# A helical minibinder against a Pseudomonas DUF551 protein

The surface this binder covered on its target, a DUF551 domain-containing protein from Pseudomonas, was a stretch of serine-rich strands and neighbouring loops, dotted with aromatic and acidic side chains. The binder was a helical design of 94 residues.

Target sequence: MSFWQSIATAPKDGTEIILRRGDRVTSGAWIVWSNSESEFTSTGVYLGMVEYDSGTSWSSWDGGFTDEEPPTHWQPLPKAHAD

Starting binder: NELLRLYKKYQKGLSWKQKYIFIRMVKMLRRAGMSIDDLEKFADSLQKLFEKSKGKPVSIEEKLKLFEKVPFEKLNLSERDKRRLFGLIVQFFQ

Structure prediction before any mutation:
Amino acid sequence: MSFWQSIATAPKDGTEIILRRGDRVTSGAWIVWSNSESEFTSTGVYLGMVEYDSGTSWSSWDGGFTDEEPPTHWQPLPKAHAD
Amino acid sequence: NELLRLYKKYQKGLSWKQKYIFIRMVKMLRRAGMSIDDLEKFADSLQKLFEKSKGKPVSIEEKLKLFEKVPFEKLNLSERDKRRLFGLIVQFFQ
């Protein structure tokens, strides 16, 4: 079926899909994000990163979904024009 | 919308994680007062480094050179935000 499915059934493995909330439709994927800070010495020498938070999110090319307005439905990405 | 045009212009070849990181960097820099023109210059530099590397490891020195192209003197960024921005650059090239 090429119609919308509940977001609860969406693949969360990074597969590109079509996401929807109301009239907002765009492509995206499930990603793992982290919040980190780079550390430097007082003289500017790089020491590395410290991760202080992490999570998951729907990423869309336009940045159009948020925790407050997440996608509600999805469908597979359409195949390239073959005809 | 100028930000949507910028996102569309610079997304070629990026993974979904990289797209997310790019949007986060742009939003942080815009909030700090960076002009669209300066954002495009930064995005051009980021894209050139991405394309030049072609999946090869990008050195910390190359990431620092990119980071130093940000006009920090014009921006309202805390020292913590600068460390977070560099963190996003590092993650972009992981």
């Amino acid at each position: 079926m090429s119609f919308w499915q509940s977001i609860a059934t969406a693949p969360k493995d990074g597969t590109e899909i079509i996401l929807r909330r109301g009239d907002r439709v765009t492509s995206g994927a499930w990603i793992v994000w982290s919040n980190s800070e780079s550390e430097f010495t007082s003289t500017g020498v790089y020491l590395g990163m410290v991760e202080y938070d992490s999570g998951t999110s729907w990423s869309s090319w336009d940045g159009g979904f948020t925790d407050e307005e997440p996608p509600t439905h999805w469908q597979p990405l359409p195949k390239a024009h073959a005809d | 919308n100028e930000l949507l045009r910028l996102y569309k212009k610079y997304q070629k070849g990026l993974s979904w994680k990289q797209k997310y990181i790019f949007i986060r960097m742009v939003k942080m820099l815009r909030r700090a007062g960076m002009s669209i023109d300066d954002l495009e210059k930064f995005a051009d530099s980021l894209q050139k480094l991405f394309e030049k590397s072609k999946g090869k490891p990008v050195s910390i020195e190359e990431k620092l050179k990119l980071f130093e192209k940000v006009p920090f003197e014009k921006l309202n960024l805390s020292e913590r935000d600068k460390r977070r921005l560099f963190g996003l650059i590092v993650q972009f090239f992981q």

At the start, binder helix 1 lay against target loop residues W61 and D62, and helix 2 crossed the adjacent strands. Helix 5 followed the target strand from S34 to F40, while helix 4 reached target F40 and Y46.

All structures and binding outcomes here came from computation, with nothing measured. Each mutant was built on the best design so far, the incumbent, and compared with it.

## The flanks and the polar contacts

After the swaps Y7L and L64K, the predicted affinity for the target was higher. Binder Y7 had rested on target D62, whereas leucine only grazed W61 and D62. Binder K64 kept the old leucine's contact with target F40 and added a hydrogen bond to the G44 backbone. Lysine can do both with its long carbon chain and charged tip, which may explain the gain, though neither swap was tested alone. Both were carried forward.

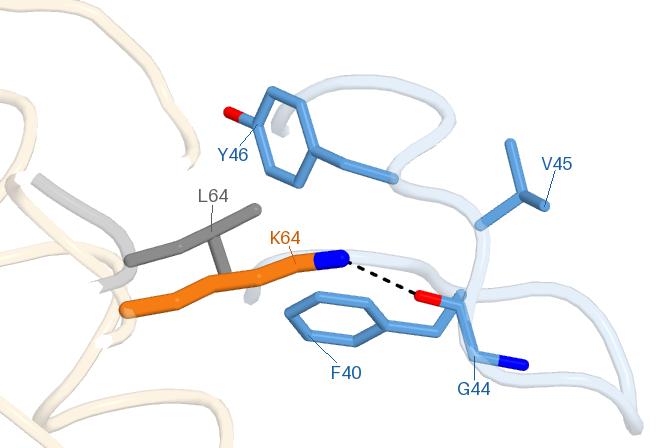
Binder swap L64K, with the old side chain gray, the new one orange, and target F40, G44, V45 and Y46 blue. Here and below, any dashes link polar atoms that lie close in one sampled model; the discussion ignores those that don't recur across predictions.

With L7D and Q91V included, the binder was predicted to fall far short of the incumbent, and it could not be placed reliably on the target. Binder Q91 had hydrogen-bonded to target S34 and S36, which a valine side chain cannot do. Aspartate at binder position 7 would also have brought negative charge near target D62. Either could have been responsible.

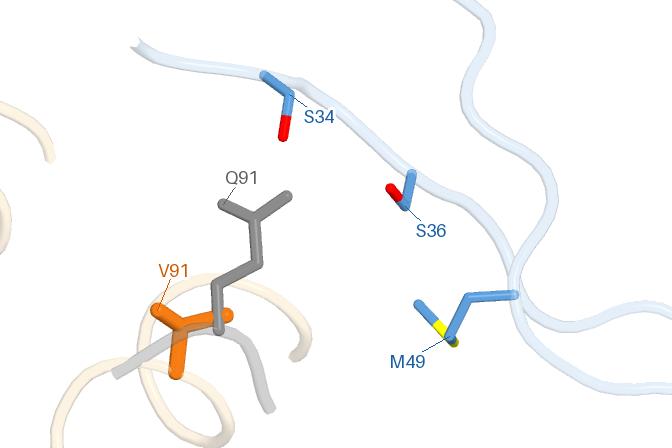
Binder swap Q91V beside target S34, S36 and M49.

The prediction for R24H with K27M was a steep decline from the incumbent. Binder R24 had hydrogen-bonded to target N35 and the S34 backbone, and binder K27 to the backbone of target G63. Histidine has less reach than arginine, and methionine lacks lysine's donor group. Lost hydrogen bonds were thus a plausible cause, but there was no trustworthy complex in which to check.

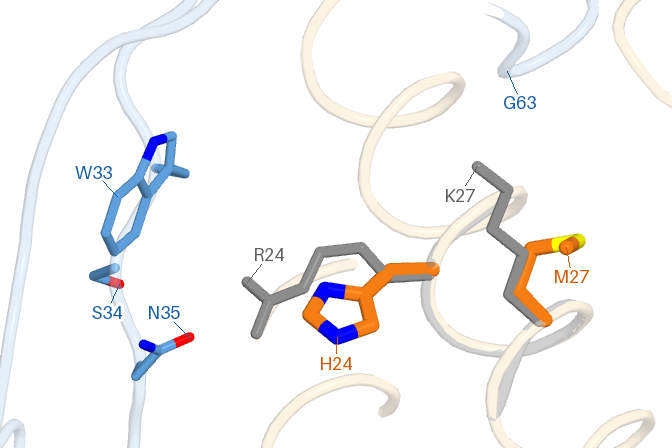
Binder swaps R24H and K27M, overlaid on the earlier design's pose, with target W33, S34, N35 and G63.

Against the incumbent, the mutant carrying R24Q and Q91F was computed to be far worse, with no dependable binding arrangement. Glutamine would have shortened binder position 24 and removed its charge, while phenylalanine at 91 offered bulk without hydrogen bonding. Both original residues had bonded to target S34, suggesting a need for polar partners there.

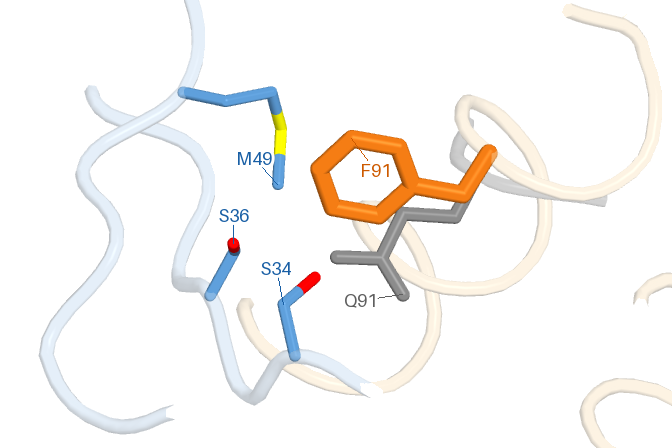
Binder swap Q91F with target S34, S36 and M49.

## Around the target's W61 loop

According to the model, Q11F with W16I likely weakened binding a great deal. Binder Q11 had touched target W61 and hydrogen-bonded to its backbone, while binder W16 had spread across target E16, S27 to A29, and S59 to W61. The mutant's position on the target was uncertain, so the loss of the polar amide could not be separated from the loss of the broad ring.

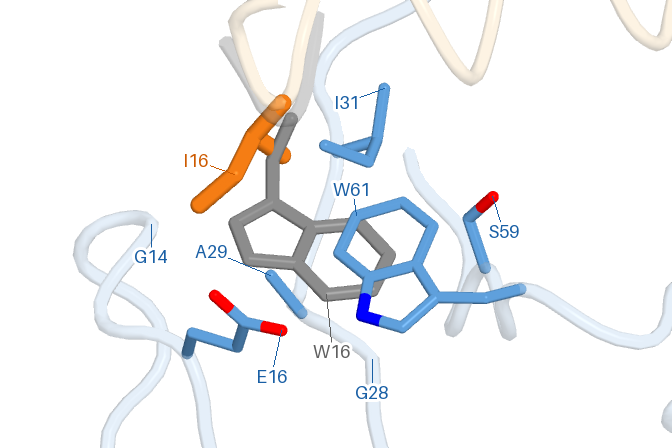
Binder swap W16I among target E16, G28, A29, I31, S59 and W61.

After L7R and K27T, the expected affinity was much lower, and no convincing complex emerged. Binder L7 had made only glancing contact with target W61 and D62, and arginine brought much more length and a charge. Threonine at binder position 27 may have been too short to reach target G63 as lysine had, though either swap could have done the damage.

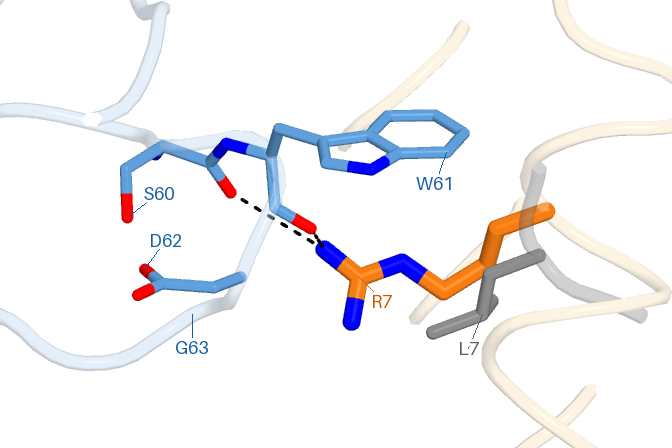
Binder swap L7R near target S60, W61, D62 and G63.

Carrying L4Y alone, the binder was predicted to underperform the incumbent. Binder L4 had only brushed target W61 and D62, whereas tyrosine settled against D62. Closer contact did not help, perhaps because a large ring beside an aspartate restricts the charged group's access to water.

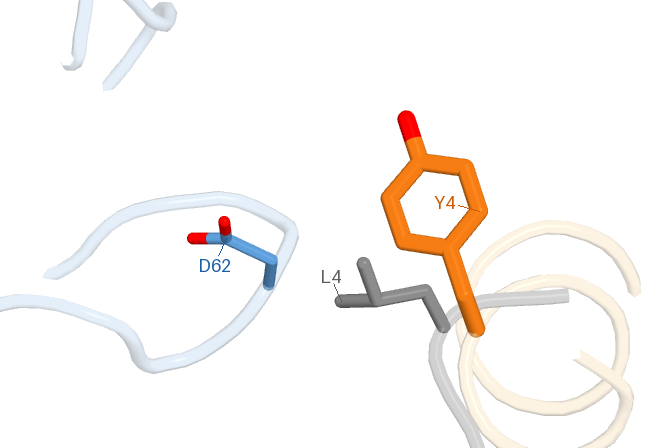
Binder swap L4Y next to target D62.

For W16P, the computed affinity showed no real departure from the incumbent. Of the tryptophan's wide footprint, proline kept only target A29, but binder K19 gained a salt bridge with target E16. That may have compensated, and proline is often tolerated near the start of a helix. The large ring thus appeared dispensable, so its removal alone hardly explained the earlier result with Q11F and W16I. The incumbent kept W16.

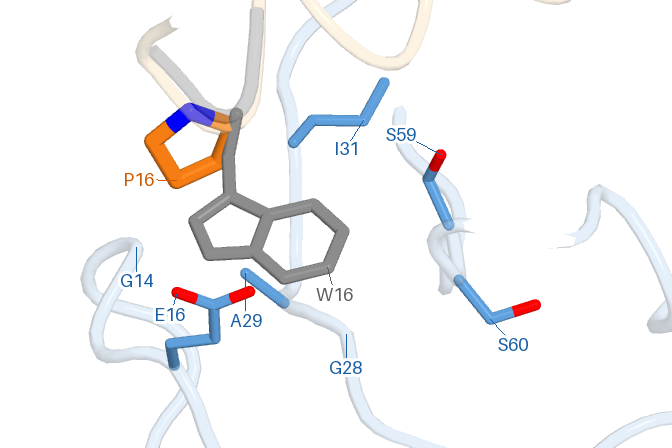
Binder swap W16P among target E16, G28, A29, I31, S59 and S60.

## The strand around target S38 and the loop around G63

Set against the incumbent, G87A came out better in the prediction. Binder G87 had made a hydrogen bond to target S38 through its backbone. Alanine kept it and also nestled against target S36, E37 and M49. The added methyl probably filled a small gap, and alanine also favors a helix more than glycine does. Nearby, binder R83 and R84 gained packing against target E37 and Y52 respectively, although binder R24 lost its bond to target S34. The swap joined the incumbent.

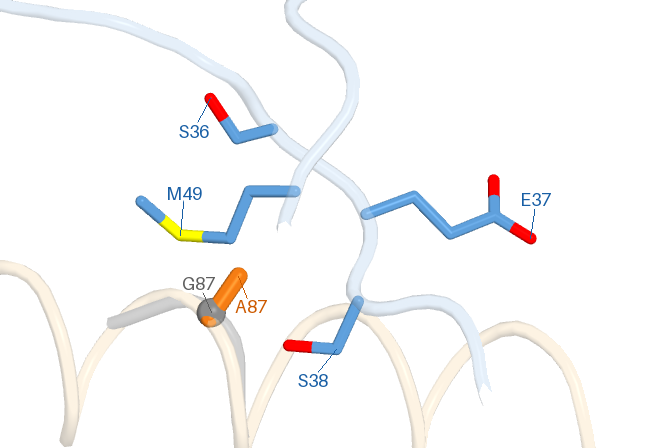
Binder swap G87A with target S36, E37, S38 and M49.

Going by the model, K27R with D44E likely had little effect on binding. Binder R27 kept the lysine's hydrogen bond to target G63, lay against that residue, and bonded to the D62 backbone as well. Binder position 44 had no lasting target contact in either form. Meanwhile, binder R83 lost its salt bridge with target E37, possibly cancelling any benefit. This mutant was set aside.

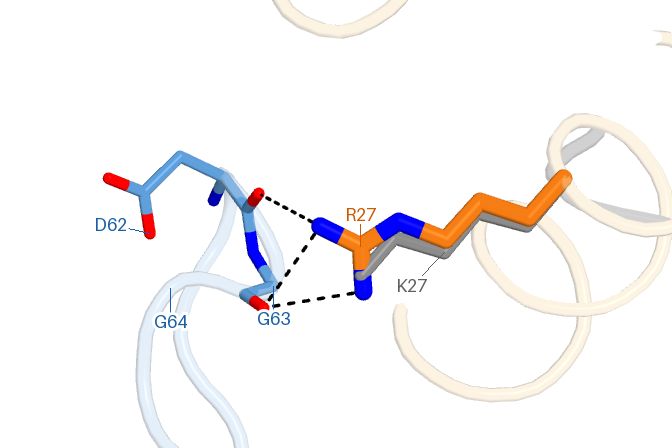
Binder swap K27R beside target D62, G63 and G64.

After K27R and E51I together, the modelled affinity was higher. Binder R27 again added packing to the hydrogen bond with target G63, while binder position 51 made no consistent target contact before or after. Binder W16 left target W61 but regained an earlier backbone hydrogen bond to S59, and binder Y20 returned to target S57. Since K27R had brought no net gain alongside D44E, arginine could not take the credit by itself, and E51I may have acted indirectly through the binder's fold. Both swaps were kept.

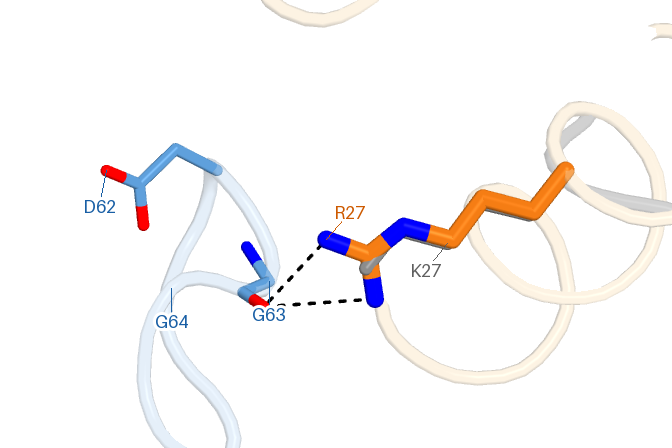
Binder swap K27R, in the mutant also carrying E51I, with target D62, G63 and G64.

## Helix 1 and the face of helix 5

With L4I in place, the binder was expected to trail the incumbent. Leucine and isoleucine both touched target W61, so the local contacts did not explain the drop. Further away, binder W16 and K17 lost hydrogen bonds to target S59 and V32, and binder Y20 left target S57. The beta-branched side chain may have altered how the helices sat together.

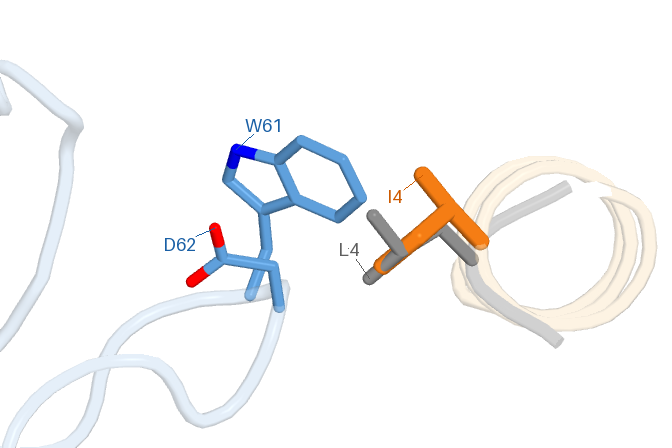
Binder swap L4I near target W61 and D62.

The forecast for F86L with Q94L was a decline from the incumbent. Binder F86 had lain against target S38, F40 and Y46, and leucine no longer reached Y46. Binder position 94 merely skimmed target M49 either way, and binder K64 lost its bond to target G44. Poorer coverage of the aromatic pair seemed the likelier cause, although F86L was never tried alone.

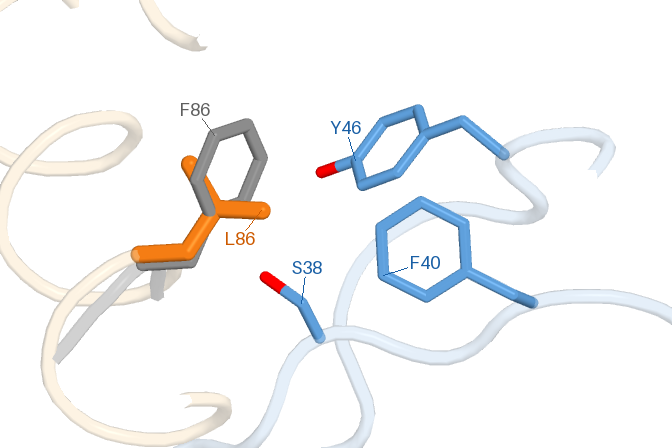
Binder swap F86L with target S38, F40 and Y46.

Compared with the incumbent, R84G was computed to be far worse. Binder R84 had leaned on target E37 and Y52, forming a salt bridge with the first and a hydrogen bond with the second. Glycine left only a faint touch on target S36. The swap probably cost both charge pairing and packing, and it may also have loosened helix 5.

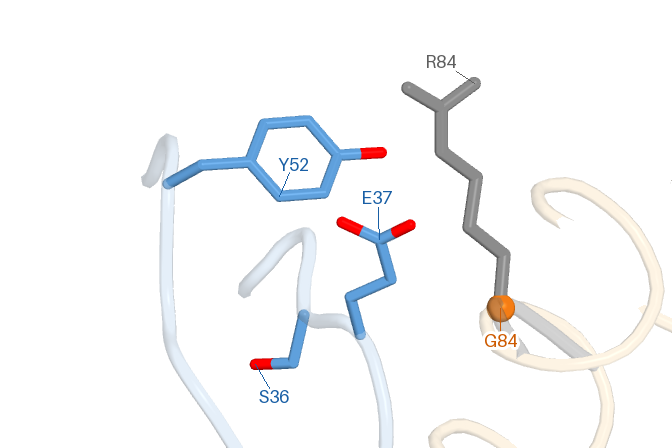
Binder swap R84G with target S36, E37 and Y52.

By the model's account, Q91N likely diminished binding sharply. Binder N91 still touched target M49 but lacked the glutamine's hydrogen bond to the S34 backbone. Asparagine carries the same amide on a chain one carbon shorter, so reach appeared to matter. Helix 2 also lost contacts with target V32, S57 and S59, though that had happened with L4I and R84G too.

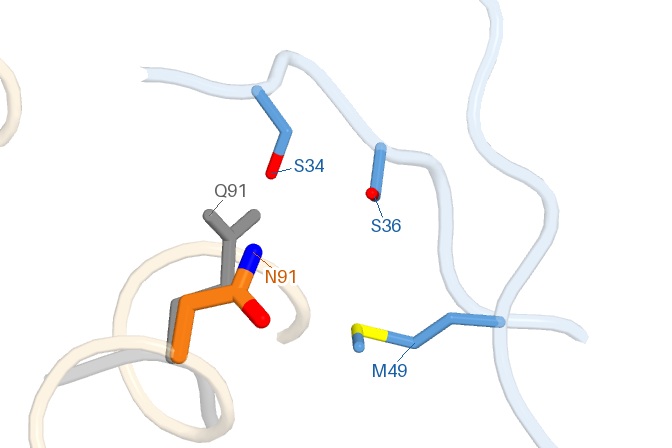
Binder swap Q91N beside target S34, S36 and M49.

After K8Y and A87P, the predicted affinity was far lower. Binder position 8 rested on target W61 as either residue. Binder P87 still contacted target S36 to S38 and M49, but the alanine's backbone hydrogen bond to S38 was gone, as fits a residue with no amide hydrogen. Binder R83 picked up a bond to target S38, while binder Q91 lost its bond to target S34. Proline may have distorted helix 5, though a contribution from K8Y could not be excluded.

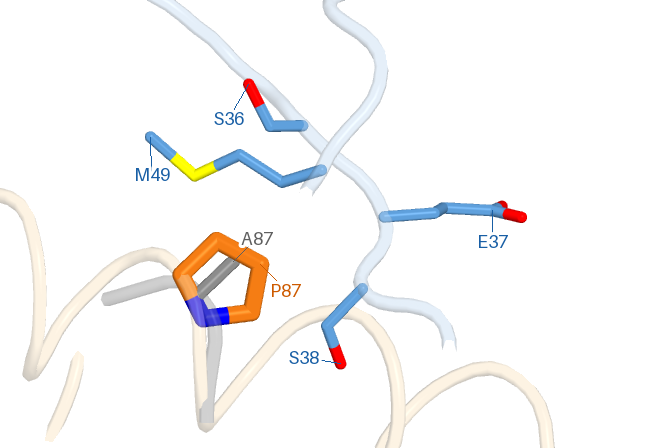
Binder swap A87P with target S36, E37, S38 and M49.

## The whole interface

The best design overall carried Y7L, K27R, E51I, L64K and G87A. It was predicted to bind far better than the starting binder, with a confidently modelled interface.

Final binder: NELLRLLKKYQKGLSWKQKYIFIRMVRMLRRAGMSIDDLEKFADSLQKLFIKSKGKPVSIEEKKKLFEKVPFEKLNLSERDKRRLFALIVQFFQ

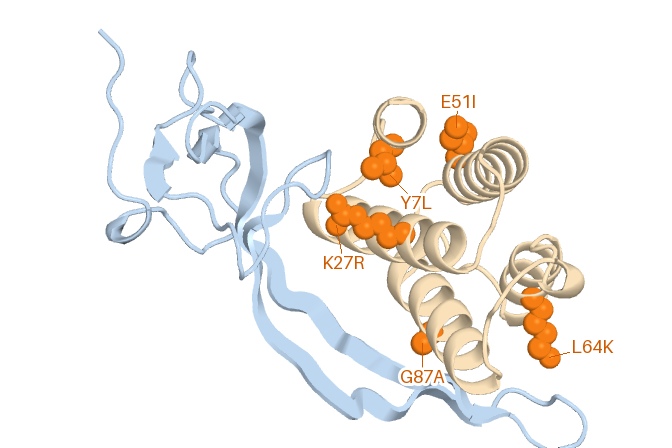
The final complex, with the target pale blue, the binder pale orange, and side chains that differ from the start as orange spheres.

The predictions favored an intact helix fitted closely along the target strand from S34 to F40. The clearest preferences were binder R84 to pair with target E37 and Y52, a small A87 that filled space while keeping its backbone hydrogen bond, and Q91, long enough to reach target S34. Paired swaps gave weaker support to an aromatic at binder position 86 against target F40 and Y46, and a lysine at binder position 64 reaching target G44.

Elsewhere, the favored designs kept long hydrogen-bond donors at binder positions 11, 24 and 27, facing target W61, N35 and G63 respectively, although none was tested alone. Leucine was preferred at binder position 4 over tyrosine or isoleucine, whereas binder W16 could give way to proline despite its broad footprint. The predictions argued against shortening the long polar side chains or making them hydrophobic, and against putting glycine or, less certainly, proline into the binding face of helix 5.